The target is a YopX domain-containing protein from Bacillota. The site on it combines helical segments rich in hydrophobic side chains, strands dotted with glycine and cysteine, and loops bearing aspartates.

Target sequence: MRMKTGKYYIGDPCYVVEDQNDWIKLLEDTNYFENKNQSYKGQPIYCGGTAYGDGCYESNKGKCYGVDAGLLGIMPVEVIDIPETEAEFLGSIETFDKDFDVEIGKGLFIFGDIIIDTRE

Starting nanobody sequence: QVKLEESGGGLVQAGRSLRLSCAASEHLENFSPMGWFRQAPGKERESVAVIWIKSGGTSYADSVKGRFTISRDNAKKTLYLQMNSLKPEDTAVYYCAALDRYLGYKLSWGQGTQVTVSS

Numbering is sequential along each chain rather than by an antibody scheme. All structures and effects on binding here are computed estimates, presumably reasonable but never measured.

At the start, the nanobody's CDR2 lies against target Gly55, Cys56, Lys63 and Gly66. Its CDR3 covers target Cys14 and Tyr15 and, with framework residues, Glu86 and Phe89, while binder Ser32 and Arg101 engage target Asp68. Each mutant is built on and compared with the baseline, the best design so far.

## Mutant 1: P33A/Y102N

The P33A/Y102N variant is predicted to bind more strongly than the starting design. In CDR1, Pro33 rests on target Phe89 and Leu90, whereas Ala33 has no lasting contact, and CDR3 position 102 has none before or after. Elsewhere, binder Phe37 now reaches target Glu86, and binder Trp52 reaches target Tyr15. The gain may come from the interface settling differently, though neither mutation can be credited alone. Both enter the baseline.

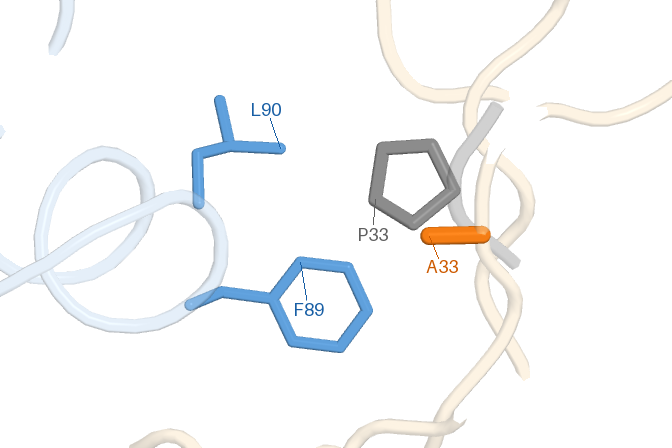
P33A beside target Phe89 and Leu90, with the old side chain gray, the new one orange and target residues blue. Only one of the repeated predictions is pictured each time, with dashes for its possible hydrogen bonds; the text goes by what most predictions agree on, which may be fewer bonds.

## Mutant 2: G35D/L99R

Against the target, G35D/L99R is predicted to perform far worse than the baseline. Binder Gly35 in CDR1 grazes target Phe89, and Leu99 in CDR3 lies against target Tyr15 and Leu90. The mutant cannot be placed reliably, plausibly because burying charges against this hydrophobic patch is costly. The baseline stays.

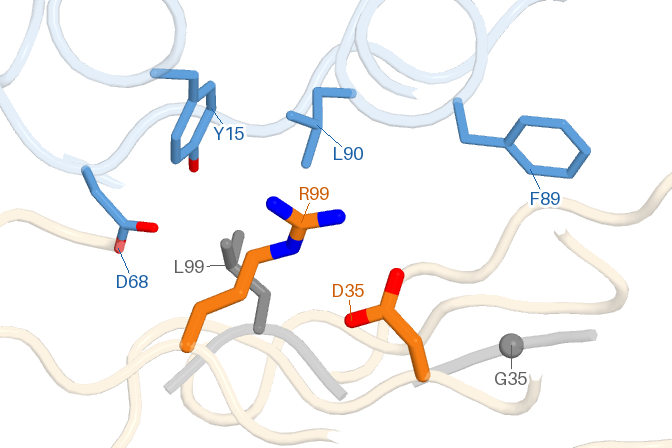
G35D and L99R with target Tyr15, Asp68, Phe89 and Leu90.

## Mutant 3: G57A/S59Y

For G57A/S59Y, the predicted outcome is a large loss of affinity. In CDR2, Ala57 sits more firmly on target Cys64 than glycine does, while Tyr59 brushes target Lys63 and Glu88 instead of Lys63 and Cys64. Hydrogen bonds even appear from binder Arg45 to target Thr85 and from binder Tyr105 to target Asp68. These contacts do not explain the loss, and the pair is dropped.

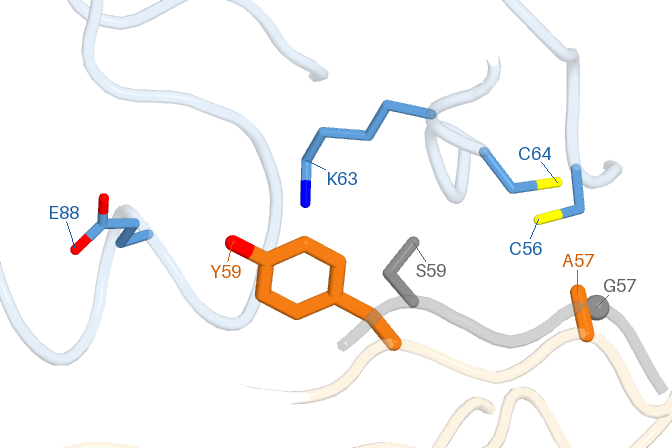
G57A and S59Y with target Cys56, Lys63, Cys64 and Glu88.

## Mutant 4: S55N/S59N

S55N/S59N, within the binder's CDR2, is predicted to favor binding. Both serines only skim the target's strands. Asn55 now settles on target Cys56, while Asn59 lies against target Lys63 and Cys64 and hydrogen-bonds to the Cys64 backbone. The longer amide side chains probably close small gaps while staying polar enough for exposed backbone. The two mutations join the baseline together.

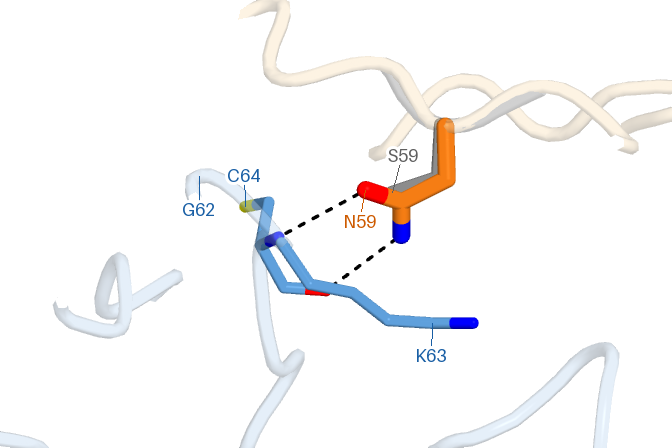
S59N with target Gly62, Lys63 and Cys64.

## Mutant 5: L107F

The binder bearing L107F is expected to hold the target less well than the baseline. Leu107 in CDR3 contacts target Glu86 and Phe89, and phenylalanine keeps both and adds Leu90. More contact need not mean a better fit, as the rigid ring may crowd this helix. Leu107 stays.

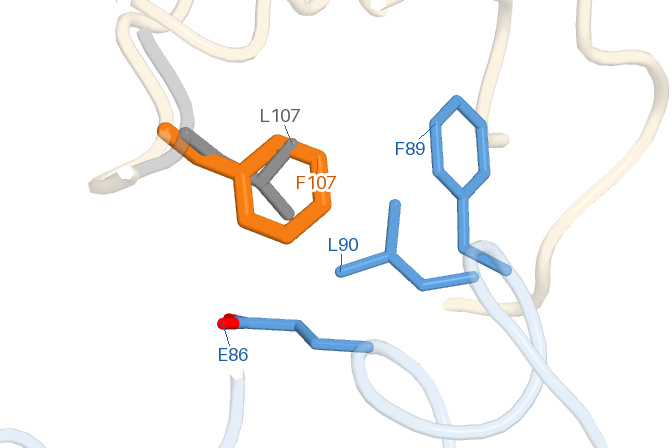
L107F with target Glu86, Phe89 and Leu90.

## Mutant 6: N55S/L107F

The N55S/L107F variant is predicted to bind less strongly. Binder Phe107 again adds target Leu90, and Ser55 loosens the contact with target Cys56. Binder Trp52 trades target Tyr15 for Cys64, while binder Arg101 gains a salt bridge to target Asp68. Since L107F is unfavorable alone, the share of N55S is unclear. Neither is kept.

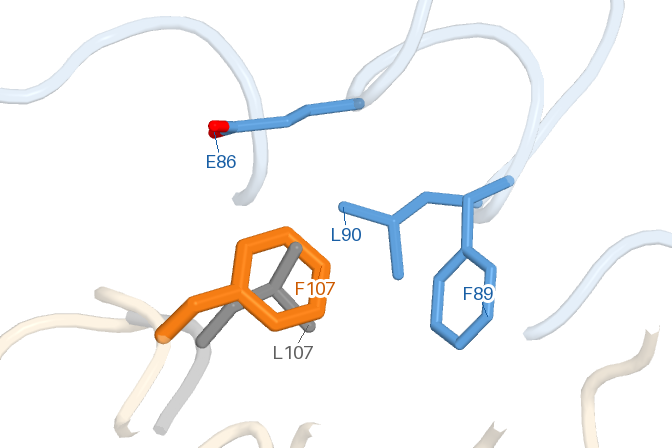
L107F in the double mutant, with target Glu86, Phe89 and Leu90.

## Mutant 7: S32R/Y105F

In the modelled complex, S32R/Y105F performs far worse than the baseline. Arg32 in CDR1 replaces serine's hydrogen bond to target Asp68 with a salt bridge, and Phe105 in CDR3 retains tyrosine's contacts with target Cys14, Tyr15 and Asp68. The contacts show no obvious defect, although arginine's bulk or the missing hydroxyl could matter. Both are discarded.

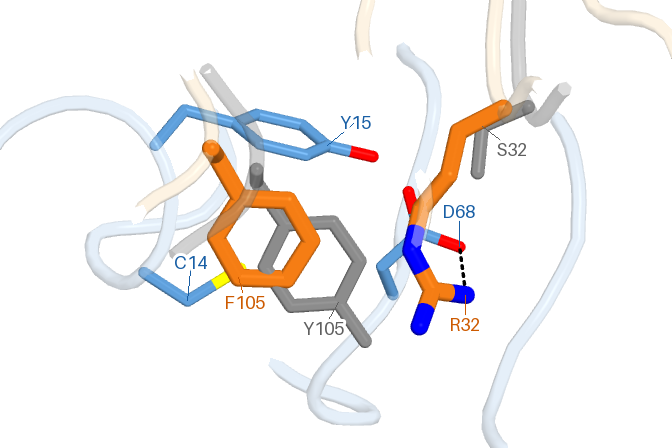
S32R and Y105F with target Cys14, Tyr15 and Asp68.

## Mutant 8: L99V

For L99V, the prediction is about the same affinity. Binder Leu99 presses on target Tyr15 and Leu90, whereas the shorter valine only grazes these and Phe89. Close packing here seems dispensable, at least while the side chain remains hydrophobic. With no gain, the baseline keeps leucine.

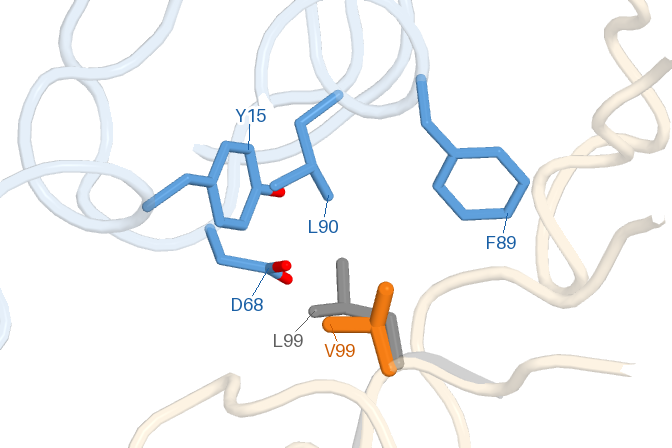
L99V with target Tyr15, Asp68, Phe89 and Leu90.

## Mutant 9: W52S/N59W

W52S/N59W, within CDR2, is predicted to disfavor binding strongly. In the baseline, Trp52 spans target Tyr15, Cys56, Gly66 and Leu90, and Asn59 bonds to the target backbone. The mutant has no dependable bound arrangement and is set aside. Losing the broad ring, adding bulk beside the strand, or both could be responsible.

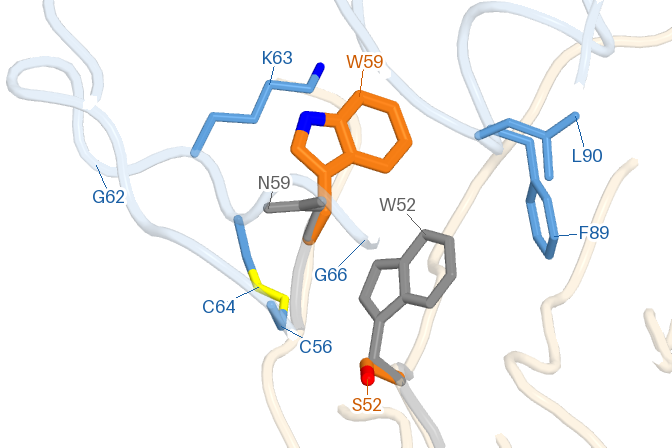
W52S and N59W laid onto the baseline's pose, with target residues including Cys56, Lys63, Cys64, Gly66 and Leu90.

## Mutant 10: W52F/N59S

The binder bearing W52F/N59S is expected to stick less well than the baseline. Its Phe52 keeps target Cys56, Gly66 and Leu90 but exchanges Tyr15 for Cys64. Its Ser59 preserves the backbone hydrogen bond yet loses the packing against target Lys63 and Cys64. Either smaller side chain could contribute, and neither is adopted.

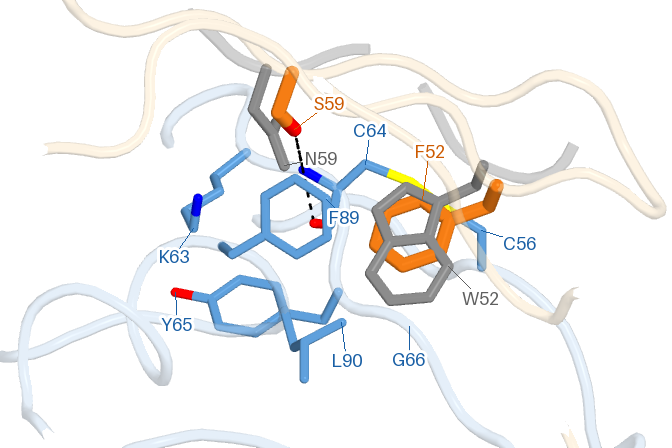
W52F and N59S with target residues including Cys56, Lys63, Cys64, Gly66 and Leu90.

## Mutant 11: W52F

The W52F variant is computed to bind less strongly. With binder Asn59 intact, Phe52 again loses target Tyr15 and picks up Cys64, so this mutation is enough to cause a decline. Tryptophan's larger ring probably bridges the target's strands and helices better, and it remains in the baseline.

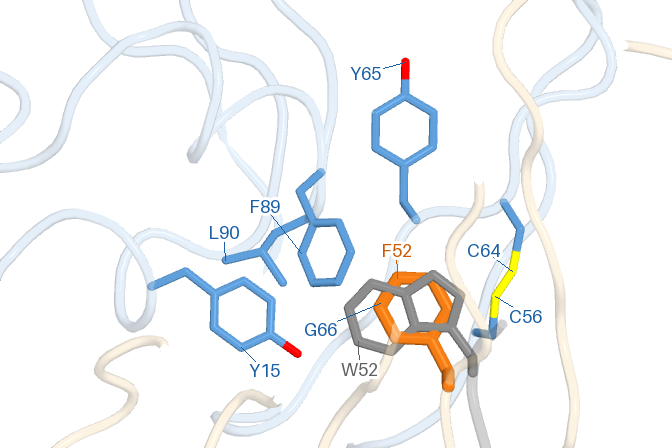
W52F with target residues including Tyr15, Cys56, Cys64, Gly66 and Leu90.

## Mutant 12: N55Y

Against the target, N55Y is predicted to outperform the baseline. Binder Asn55 contacts only target Cys56, while tyrosine also covers target Gly55. Glycine leaves its backbone exposed, which may offer a flat surface for an aromatic ring. N55Y is carried forward.

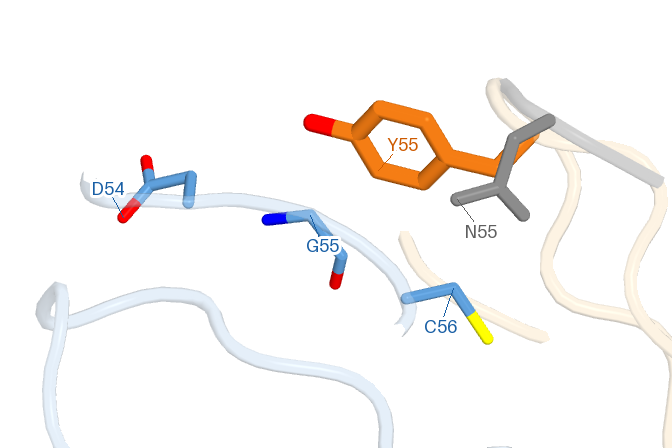
N55Y with target Asp54, Gly55 and Cys56.

## Mutant 13: N59Y/Y105A

For N59Y/Y105A, the computed outcome is a large drop in affinity. The binder gives up both the amide that bonds to target Cys64 and the ring that covers target Cys14, Tyr15 and Asp68. No trustworthy complex emerges, so the two effects cannot be separated. The baseline is unchanged.

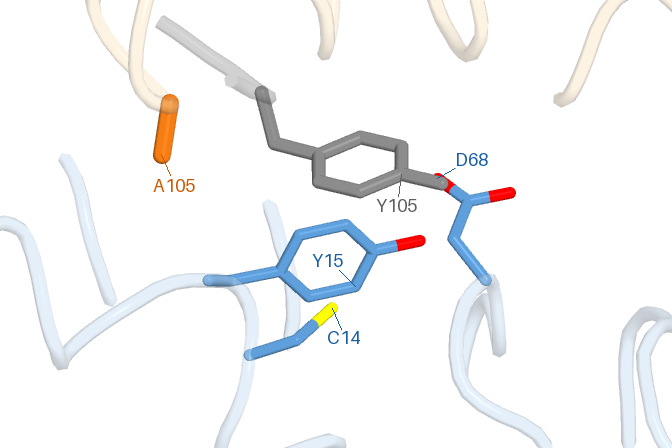
Y105A with target Cys14, Tyr15 and Asp68.

## Mutant 14: Y55I

Y55I, within CDR2, is predicted to weigh heavily against binding. Isoleucine touches target Gly55 and Cys56 just as tyrosine does, so the contacts alone do not explain this. Shape might, since a side chain branched near its backbone cannot lie flat like a ring. The binder keeps Tyr55.

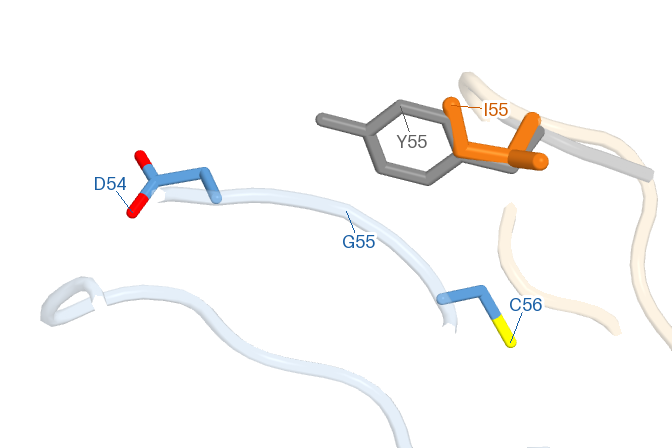
Y55I with target Asp54, Gly55 and Cys56.

## Mutant 15: Y55S/L99V

The binder bearing Y55S/L99V is expected to grip the target less well than the baseline. Its Ser55 loses target Gly55 and scarcely reaches Cys56, while its Val99 leaves target Tyr15 and only brushes Phe89 and Leu90. Because L99V alone is about neutral on an earlier baseline, the missing ring is the likelier cause. Neither mutation is kept.

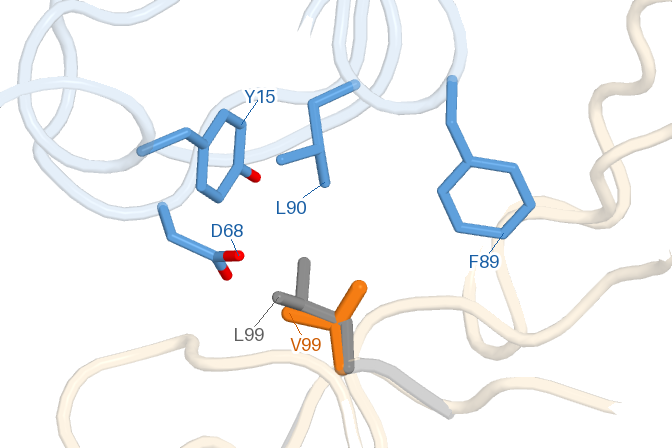
L99V in the double mutant, with target Tyr15, Asp68, Phe89 and Leu90.

## Mutant 16: Y55L

The Y55L variant is predicted to bind less strongly. Binder Leu55 holds on to target Gly55 but loses Cys56. Together with the isoleucine result, this suggests that hydrophobicity alone cannot replace tyrosine, which stays.

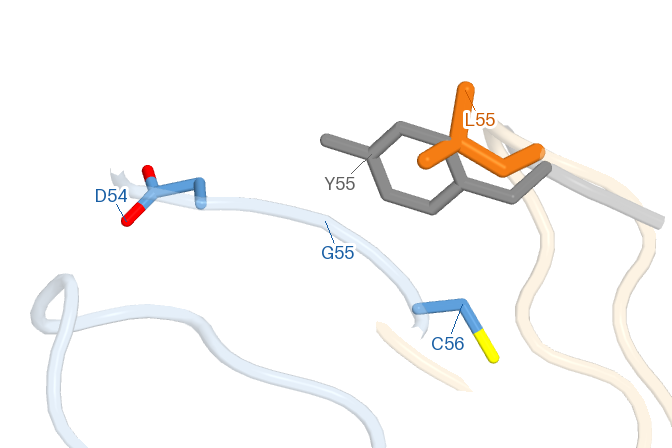
Y55L with target Asp54, Gly55 and Cys56.

## The final design and what the target wants

The best design is mutant 12, which carries P33A/S55Y/S59N/Y102N relative to the start. It is predicted to bind far better than the starting nanobody, and its interface is modelled with confidence.

Final sequence: QVKLEESGGGLVQAGRSLRLSCAASEHLENFSAMGWFRQAPGKERESVAVIWIKYGGTNYADSVKGRFTISRDNAKKTLYLQMNSLKPEDTAVYYCAALDRNLGYKLSWGQGTQVTVSS

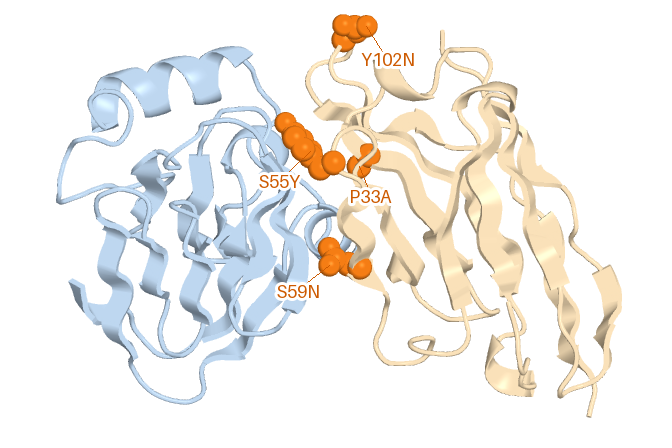
The whole final complex, with the target pale blue, the binder pale orange and side chains that differ from the start as orange spheres.

Along the target's strands, the predictions favor three CDR2 side chains: a broad Trp52 that also reaches target Tyr15 and Leu90, a flat Tyr55 over target Gly55 and Cys56, and a compact, polar Asn59 bonded to the backbone of target Cys64. They also favor binder Ala33 and Asn102 as a pair, although neither makes lasting contact.

On the helical side, the favored binder keeps Leu107 against target Glu86 and Phe89, and leucine or valine at position 99. Its Phe37, Ser47, Val50 and Trp109 complete that surface but are untested. Near target Asp68, it retains Ser32 as a hydrogen-bond partner and Tyr105 as a cover for target Cys14 and Tyr15.

The predictions argue against phenylalanine at binder positions 52 or 107 and branched aliphatic side chains at 55. On the weaker evidence of paired mutations, they also discourage charges at 35 and 99, large aromatics at 59, arginine at 32 and replacing Tyr105. Overall, they favor side chains that match the local shape and polarity over those that merely add contacts.